# Substitutions in a minibinder against a bacterial short-chain dehydrogenase

The target is a bacterial short-chain dehydrogenase. Its site is a largely helical, hydrophobic surface, bordered by positively charged side chains and a loop.

Target sequence: MKANELRAKAVVVTGASSGIGRATAVAFARKGAHLVLAARRQQALEDVEKQARTFGAETLVVPTDVSDRTEVKALIGAAMGRFGSVDVLVANAGTYLRCPVCDLTVERVEQVMAVNFYGSLYSILEVLPYMLERRAGHIVVVASVDGKKGVPPDGAYVASKFAITGLAEVLRQELRGTGVHLSTIFPGRIDTPMIADVRVPSASPKSPPEKVADAIVRAVLKQKAEVLVPRIGPKALLLANAFSSRIGDRLVSSLHLGGWDDN

Starting binder, 85 residues: HERHFPADKEPEAKRQLRDFVRGVKDIAKDEDVDSEFEFDENADVNESERNIRRFLRRVFKDDQQYFIMSIFFNLFLEDMEERLR

Co-folded model of the target and the binder:
């Protein structure tokens, strides 16, 4: 898909009210796309809508809890009603949890899975019939480097990101020849409210969310399968882990990739 | 400083260093950087290590990237030495 091919395309962004989701909505608006903005908070979505409209985007705000399948069905229904299609889905809604595994409760894990795995799954399942019928569309799954190598104390978050990474990997292959494409994005530490309280080592600085947003837009235009943001540090970690999990684990500990809680 | 391997383990150590370099080249693809590296078949493991460090410095010009790769290489060498001791 070329740069001019995003004009008037309908882009649904979940988790659109802040961080990567907000930056992604703005980046698509700059490319002439129309936006369906989904997150739980109406007012935060309206702030993003205002910013997107400065670039001439048509917008639709749909307050949505992605962990509720009925609300996701309503979201995609509203997108179809307003724009006649969903050309791009950015399944970005997510929640973060820092908690050593020995301190987890099942209920906390279920809450993370409900958003990070099932929320993305519901969004994908709802758009997929429309995209397949048209033989056109692009699904973007915002995962994490934590979906490829776990880092303490992010155990529940890691589990949820591994789960959606695995599903995305299978779906990408099943979509071959259908005209529908899937990209999985693996952000590292991103400067967002989600990790505002996490202090990170100088070896793994927080990247601006706009860097991820630009990578998402490029992945849609170039039909990229998997994208790491940033690339070198995460690639080094994944290579180390491929040589042995012992080397991977030691790289995590030696570089303090889990970060520290702020006070 | 110099690492010591039993003579019957040195060929495997060199093979693992080649694997490391292959991995680095994969990381560096898509970069507009000279990632060529030729092993000196006559170099021992310690000379090969020094040559690989120069290669890492040439490929990863950003100090932070080089630091990460240097730590990774150190850990790789420690693990290799322990396994081939």

All structures here are computed, and every effect on binding is a prediction, not a measurement.

The binder's helix 3 lies across target residues L239, F243, I247, L251 and L255, while its helix 1 reaches R231, I232, K235 and F243. Below, residues numbered up to 85 are the binder's, and those above 200 are the target's. Each variant is built from and compared with the incumbent, the best design so far.

## Q to F at position 65, I to T at position 71

Q65 rests against I232, and I71 against L255. What happens when the first turns aromatic and the second smaller and more polar?

Predicted affinity is much higher, and this variant becomes the incumbent. F65 still meets I232, while T71 touches L251 as well as L255. A better fit for threonine or more burial by phenylalanine could be responsible.

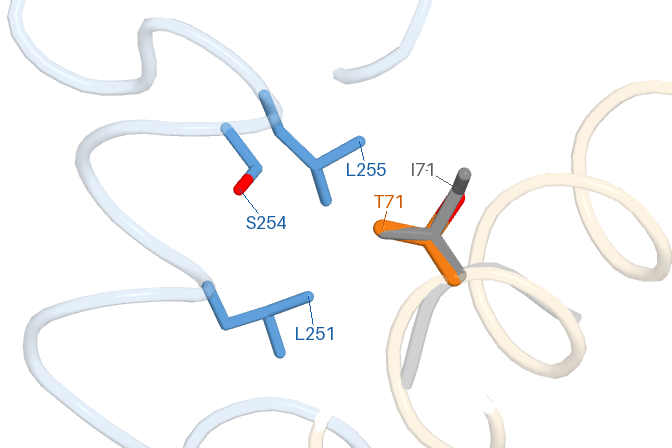
I to T at position 71 beside L251, S254 and L255, with the old side chain gray, the new one orange and target residues blue. Throughout, dashed lines are the polar contacts of just the one model drawn; the text counts only contacts that most of the models share.

## D to L at position 19, I to E at position 27

D19 touches F243, and I27 lies against K235 and L239. How does helix 1 fare with its charge rearranged?

The pair is predicted to be very harmful and is dropped. No reliable bound arrangement emerges. One possible cost is burying glutamate beside the nonpolar L239.

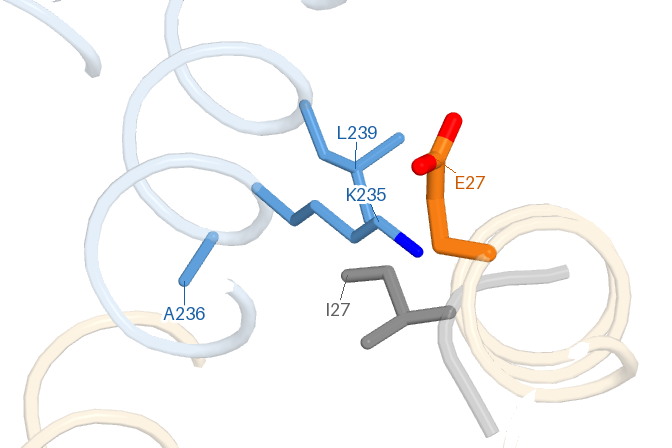
I to E at position 27 near K235, A236 and L239, overlaid on the incumbent's pose.

## F to Y at position 72, L to F at position 75

F72 sits among L239, A240, F243, I247 and L251, while L75 meets R250 and L251. What does enlarging both do?

It is predicted to destabilize the complex severely, so the incumbent stays. The binder's placement becomes uncertain. Tyrosine's hydroxyl may lack a partner in this hydrophobic patch, or F75 may crowd its neighbors.

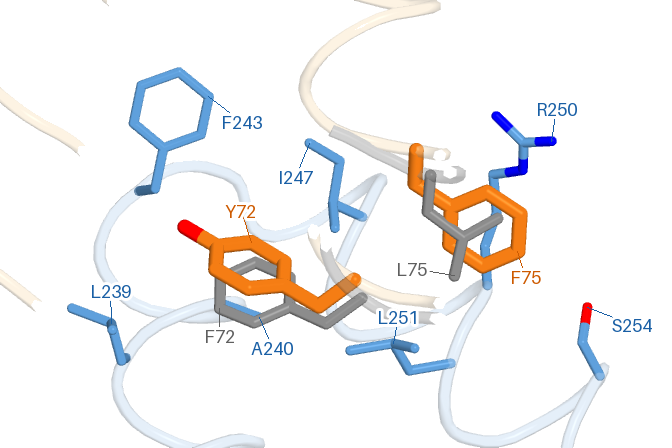
F to Y at position 72 and L to F at position 75, with L239, F243, I247, R250 and L251.

## Q to E at position 64, F to L at position 72

Q64 hydrogen-bonds to the S202 backbone, and F72 occupies the hydrophobic patch. Can glutamate and leucine take over?

Predicted affinity is far lower, with no dependable model of the complex, and neither is kept. Leucine may underfill the patch, and charged glutamate lacks glutamine's side-chain hydrogen-bond donor.

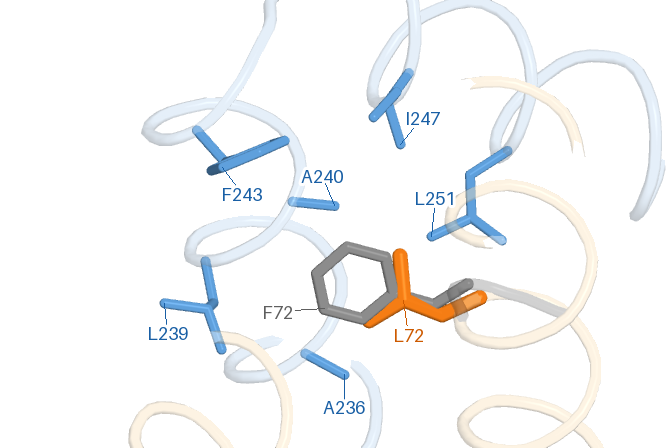
F to L at position 72 among A236, L239, A240, F243, I247 and L251.

## I to W at position 68, T to Y at position 71

I68 contacts A203 and L255, and T71 contacts L251 and L255. What do two large aromatics bring?

They are predicted to diminish binding sharply and are discarded. W68 hydrogen-bonds to the A203 backbone and touches G233, A236, L251, L255 and L257, while Y71 adds a hydrogen bond to S254. However, F72 loses L251, so the bulk may displace central packing.

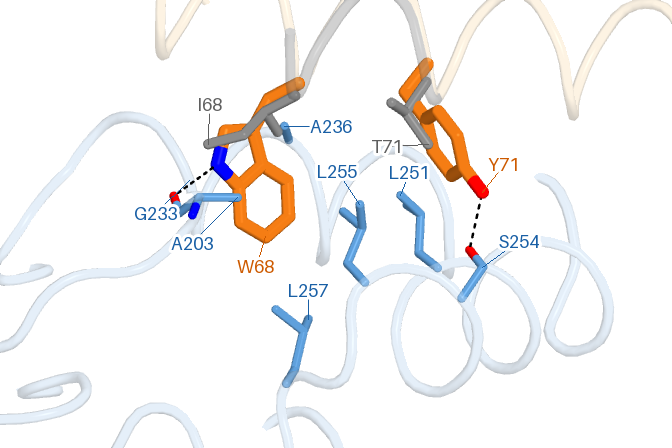
I to W at position 68 and T to Y at position 71, with A203, L251, S254 and L255.

## E to D at position 31, F to Y at position 67

E31 forms a salt bridge with R231 and touches I232, while F67 leans on L255. How do a shorter acid and an added hydroxyl compare?

Together they are predicted to boost binding, and both carry forward. D31 and Y67 keep the same partners, so the contacts do not explain the gain.

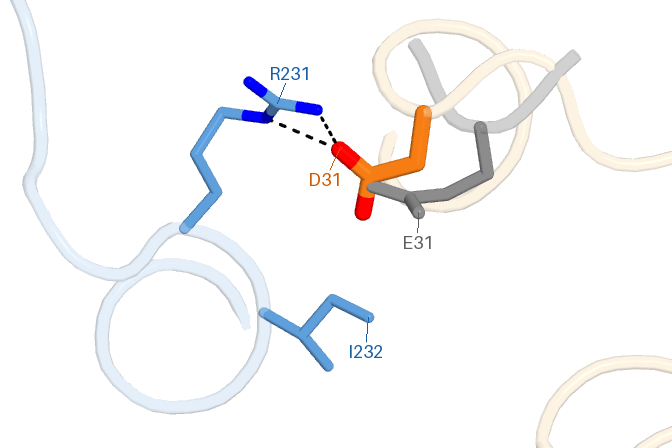
E to D at position 31 beside R231 and I232.

## Q to V at position 64, L to I at position 75

Q64 bonds to the S202 backbone, and L75 lies against R250 and L251. What follows from valine and isoleucine here?

The incumbent stands, as predicted affinity is much lower. V64 touches A203, and I75 adds I247 to leucine's partners. Valine's side chain cannot hydrogen-bond, which may account for the loss.

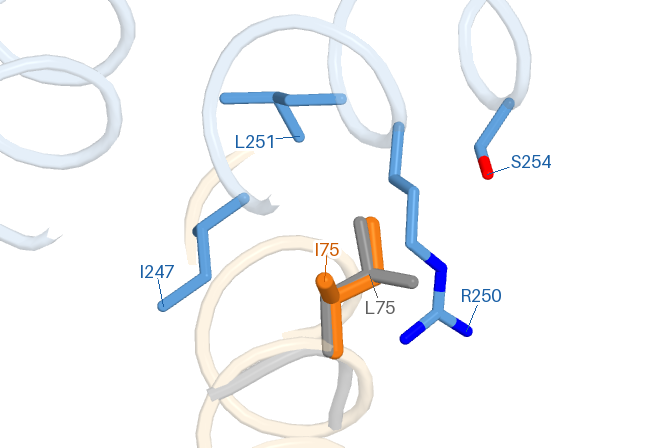
L to I at position 75 with I247, R250, L251 and S254.

## I to E at position 68, L to Y at position 75

I68 nestles against A203 and L255, and L75 against R250 and L251. Do more polar side chains suit these spots?

This combination is predicted to destabilize the complex greatly and is set aside. Y75 gains a hydrogen bond to S254, but E68 only grazes the target and T71 loses L255. A charge at position 68 probably suits its nonpolar surroundings poorly.

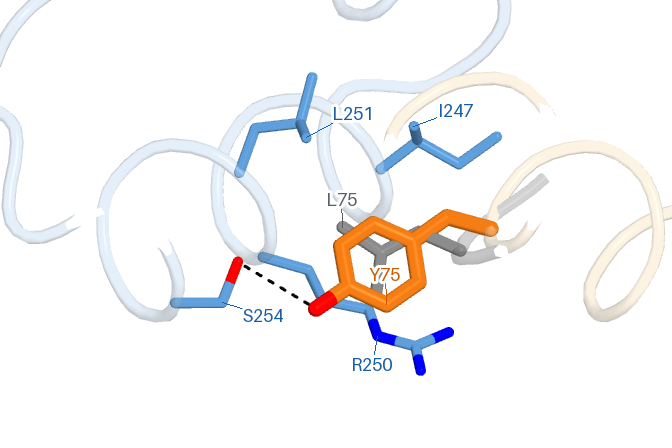
L to Y at position 75 with I247, R250, L251 and S254.

## D to E at position 8, D to E at position 30

D8 has no lasting target contact, while D30 forms a salt bridge with K235. Does lengthening both acids matter?

It is predicted to be harmful, so both aspartates remain. E8 still lacks a steady partner, and E30 keeps the bridge while resting against K235. These contacts offer no clear reason.

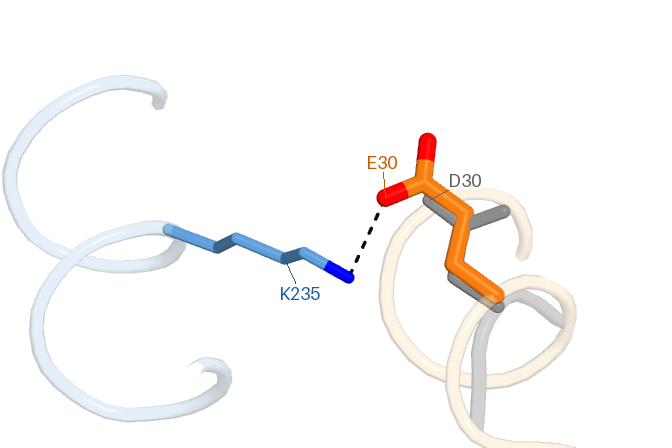
D to E at position 30 beside K235.

## Q to L at position 64, E to W at position 78

Q64 bonds to the S202 backbone, and E78 pairs with the charge of R250. What if both become hydrophobic?

Predicted affinity is far lower, and the variant is dropped. Its binding geometry is unresolved, but neither new side chain can reproduce the old polar interaction, a likely cost.

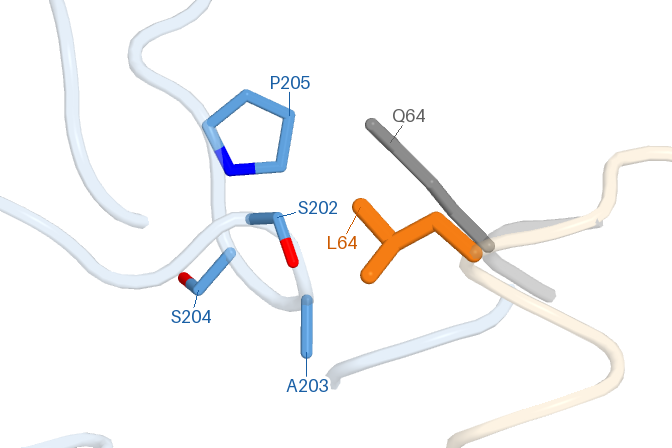
Q to L at position 64 near S202, A203, S204 and P205, overlaid on the incumbent's pose.

## Y to W at position 67, F to Y at position 76

Y67 touches L255, and F76 touches F243. Are aromatics interchangeable here?

These substitutions are predicted to diminish binding markedly, leaving the incumbent in place. W67 meets A203 and L255, and Y76 stays on F243, but D19 loses its contact with F243. The new hydroxyl might disturb packing there, though the contacts hardly explain so large a drop.

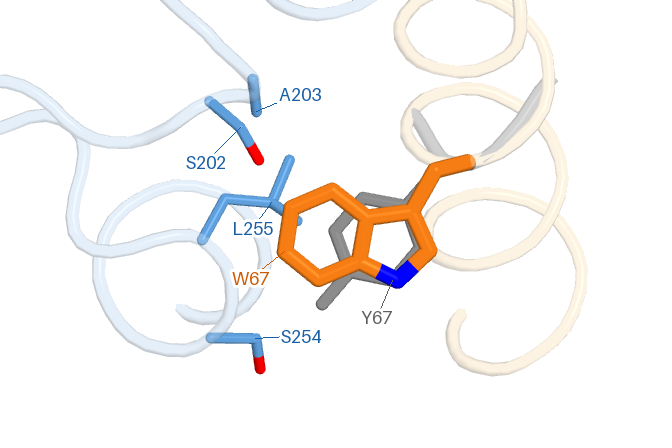
Y to W at position 67 with S202, A203, S254 and L255.

## F to L at position 72, D to K at position 79

F72 fills the hydrophobic patch, while D79 forms a salt bridge with R246 and touches I247. What comes of removing the ring and reversing the charge?

The result is predicted to be very harmful and is not kept. With no trustworthy placement to inspect, plausible causes are lysine repelling R246 and, again, leucine leaving space unfilled.

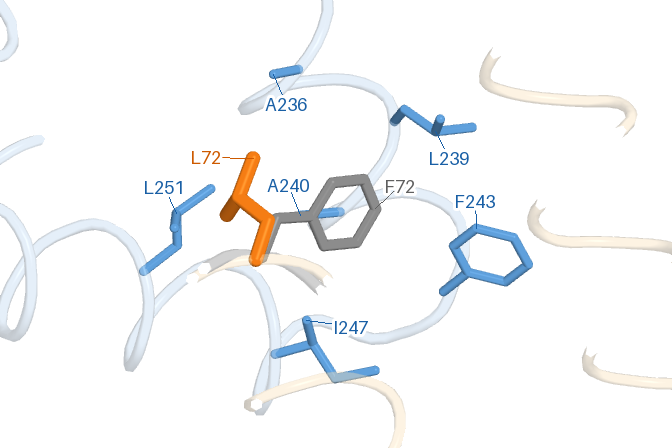
F to L at position 72 near L239, F243, I247 and L251, overlaid on the incumbent's pose.

## F to Q at position 65, L to I at position 75

F65 rests on I232, and L75 on R250 and L251. How does restoring glutamine alongside isoleucine turn out?

The pair is predicted to stabilize the complex, making this variant the incumbent. Q65 retains I232, and I75 additionally reaches I247, perhaps improving hydrophobic packing. In hindsight, valine at position 64 is the likelier culprit in the earlier I75 variant, and the first gain may owe more to T71 than to F65. Neither effect is isolated.

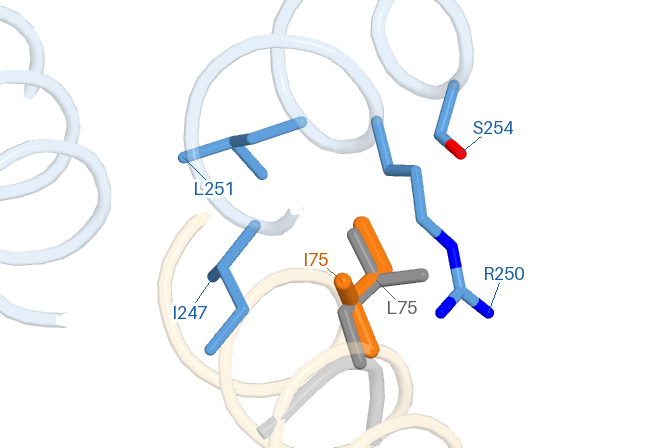
L to I at position 75 beside I247, R250, L251 and S254.

## D to L at position 31, Q to R at position 64

D31 pairs with R231, and Q64 bonds to the S202 backbone. What do leucine and arginine do in their place?

Predicted affinity is lower, so neither carries forward. R64 preserves the hydrogen bond and touches A203 and P205, while L31 meets I232. The missing salt bridge may matter, as may F20 losing F243 and I68 losing A203.

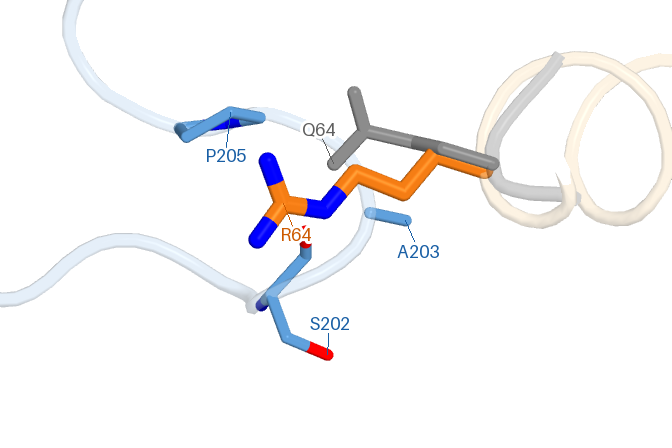
Q to R at position 64 with S202, A203 and P205.

## Y to W at position 67, I to E at position 75

Y67 now contacts A203 and L255, while I75 meets I247, R250 and L251. How do a larger ring and an acid fare?

They are predicted to destabilize the complex strongly, and the incumbent remains. No convincing bound structure results. Although R250 offers an opposite charge, shedding water beside I247 and L251 may cost glutamate too much. Tryptophan may also contribute.

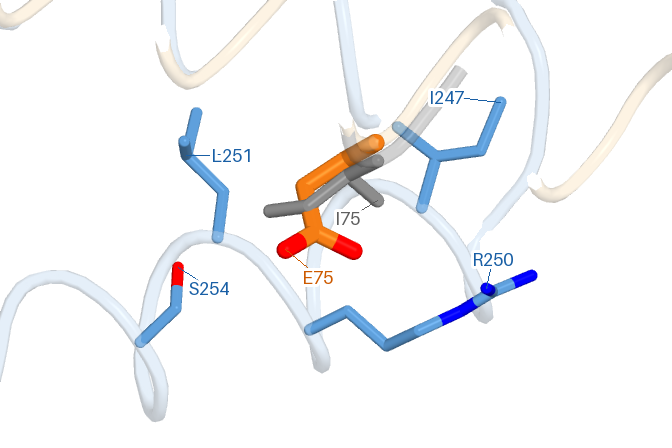
I to E at position 75 with I247, R250, L251 and S254.

## D to Y at position 31, I to E at position 75

D31 bridges to R231, and I75 lies against I247, R250 and L251. What if tyrosine at position 31 accompanies that glutamate?

Predicted affinity is again far lower, the placement is uncertain, and the variant is discarded. The shared glutamate is a reasonable suspect, but tyrosine also forfeits a salt bridge.

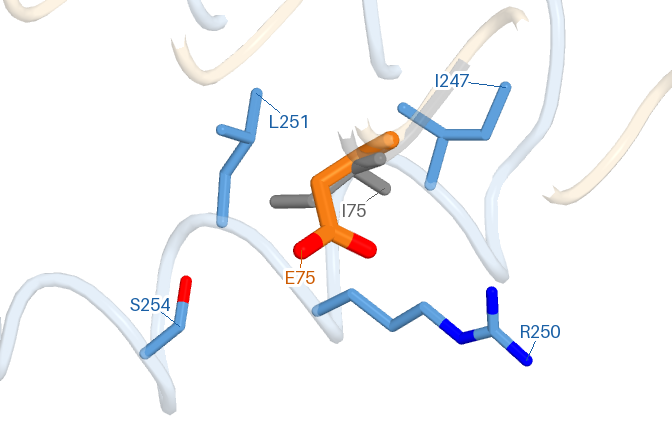
I to E at position 75 beside I247, R250, L251 and S254.

## D to S at position 79, E to W at position 82

D79 pairs with R246 and touches I247, while E82 only brushes R250. What is the effect of replacing both acids?

It is predicted to diminish binding greatly, so the incumbent holds. The complex cannot be modeled with confidence. Losing the R246 salt bridge is a plausible cause, though tryptophan's bulk could also interfere.

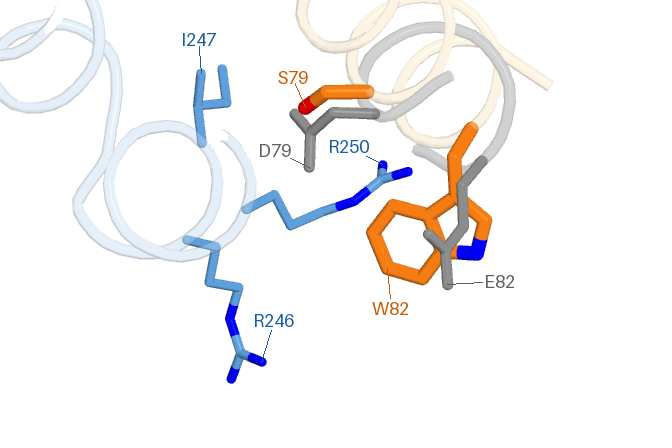
D to S at position 79 and E to W at position 82, with R246, I247 and R250.

## The best design and what this target wants

Best sequence overall: HERHFPADKEPEAKRQLRDFVRGVKDIAKDDDVDSEFEFDENADVNESERNIRRFLRRVFKDDQQYYIMSTFFNIFLEDMEERLR

It differs from the start by E to D at position 31, F to Y at position 67, I to T at position 71 and L to I at position 75. Its predicted affinity is much higher, and its interface is confidently modeled.

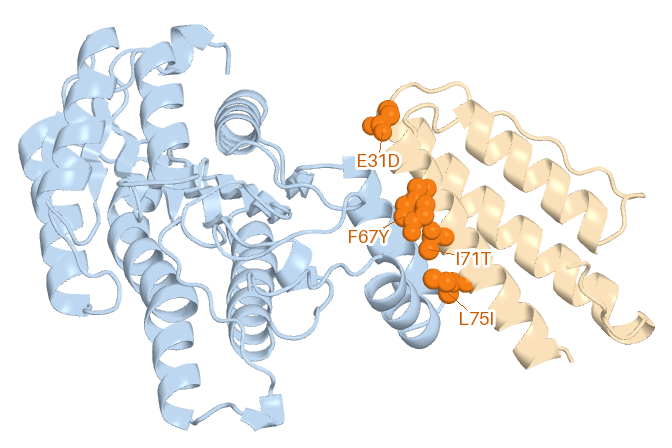
The final complex, with the target pale blue, the binder pale orange and side chains differing from the start as orange spheres.

The predictions favor a closely fitted hydrophobic center on helix 3: phenylalanine at position 72, isoleucine at positions 68 and 75, and F76 against F243. Y67 and the small T71 cover L255, while F20 and I27 extend the packing from helix 1. Position 65 appears not to need a ring.

Around that center, they favor glutamine at position 64 for the S202 backbone, and acids at positions 30, 31, 78 and 79 facing K235, R231, R250 and R246, respectively.

Because the substitutions come in pairs, individual preferences remain inferences. Within that limit, the predictions argue against placing acids at positions 27, 68 or 75, replacing F72, removing the bordering salt bridges, or crowding positions 67, 68 and 71 with larger aromatics, even when those add contacts.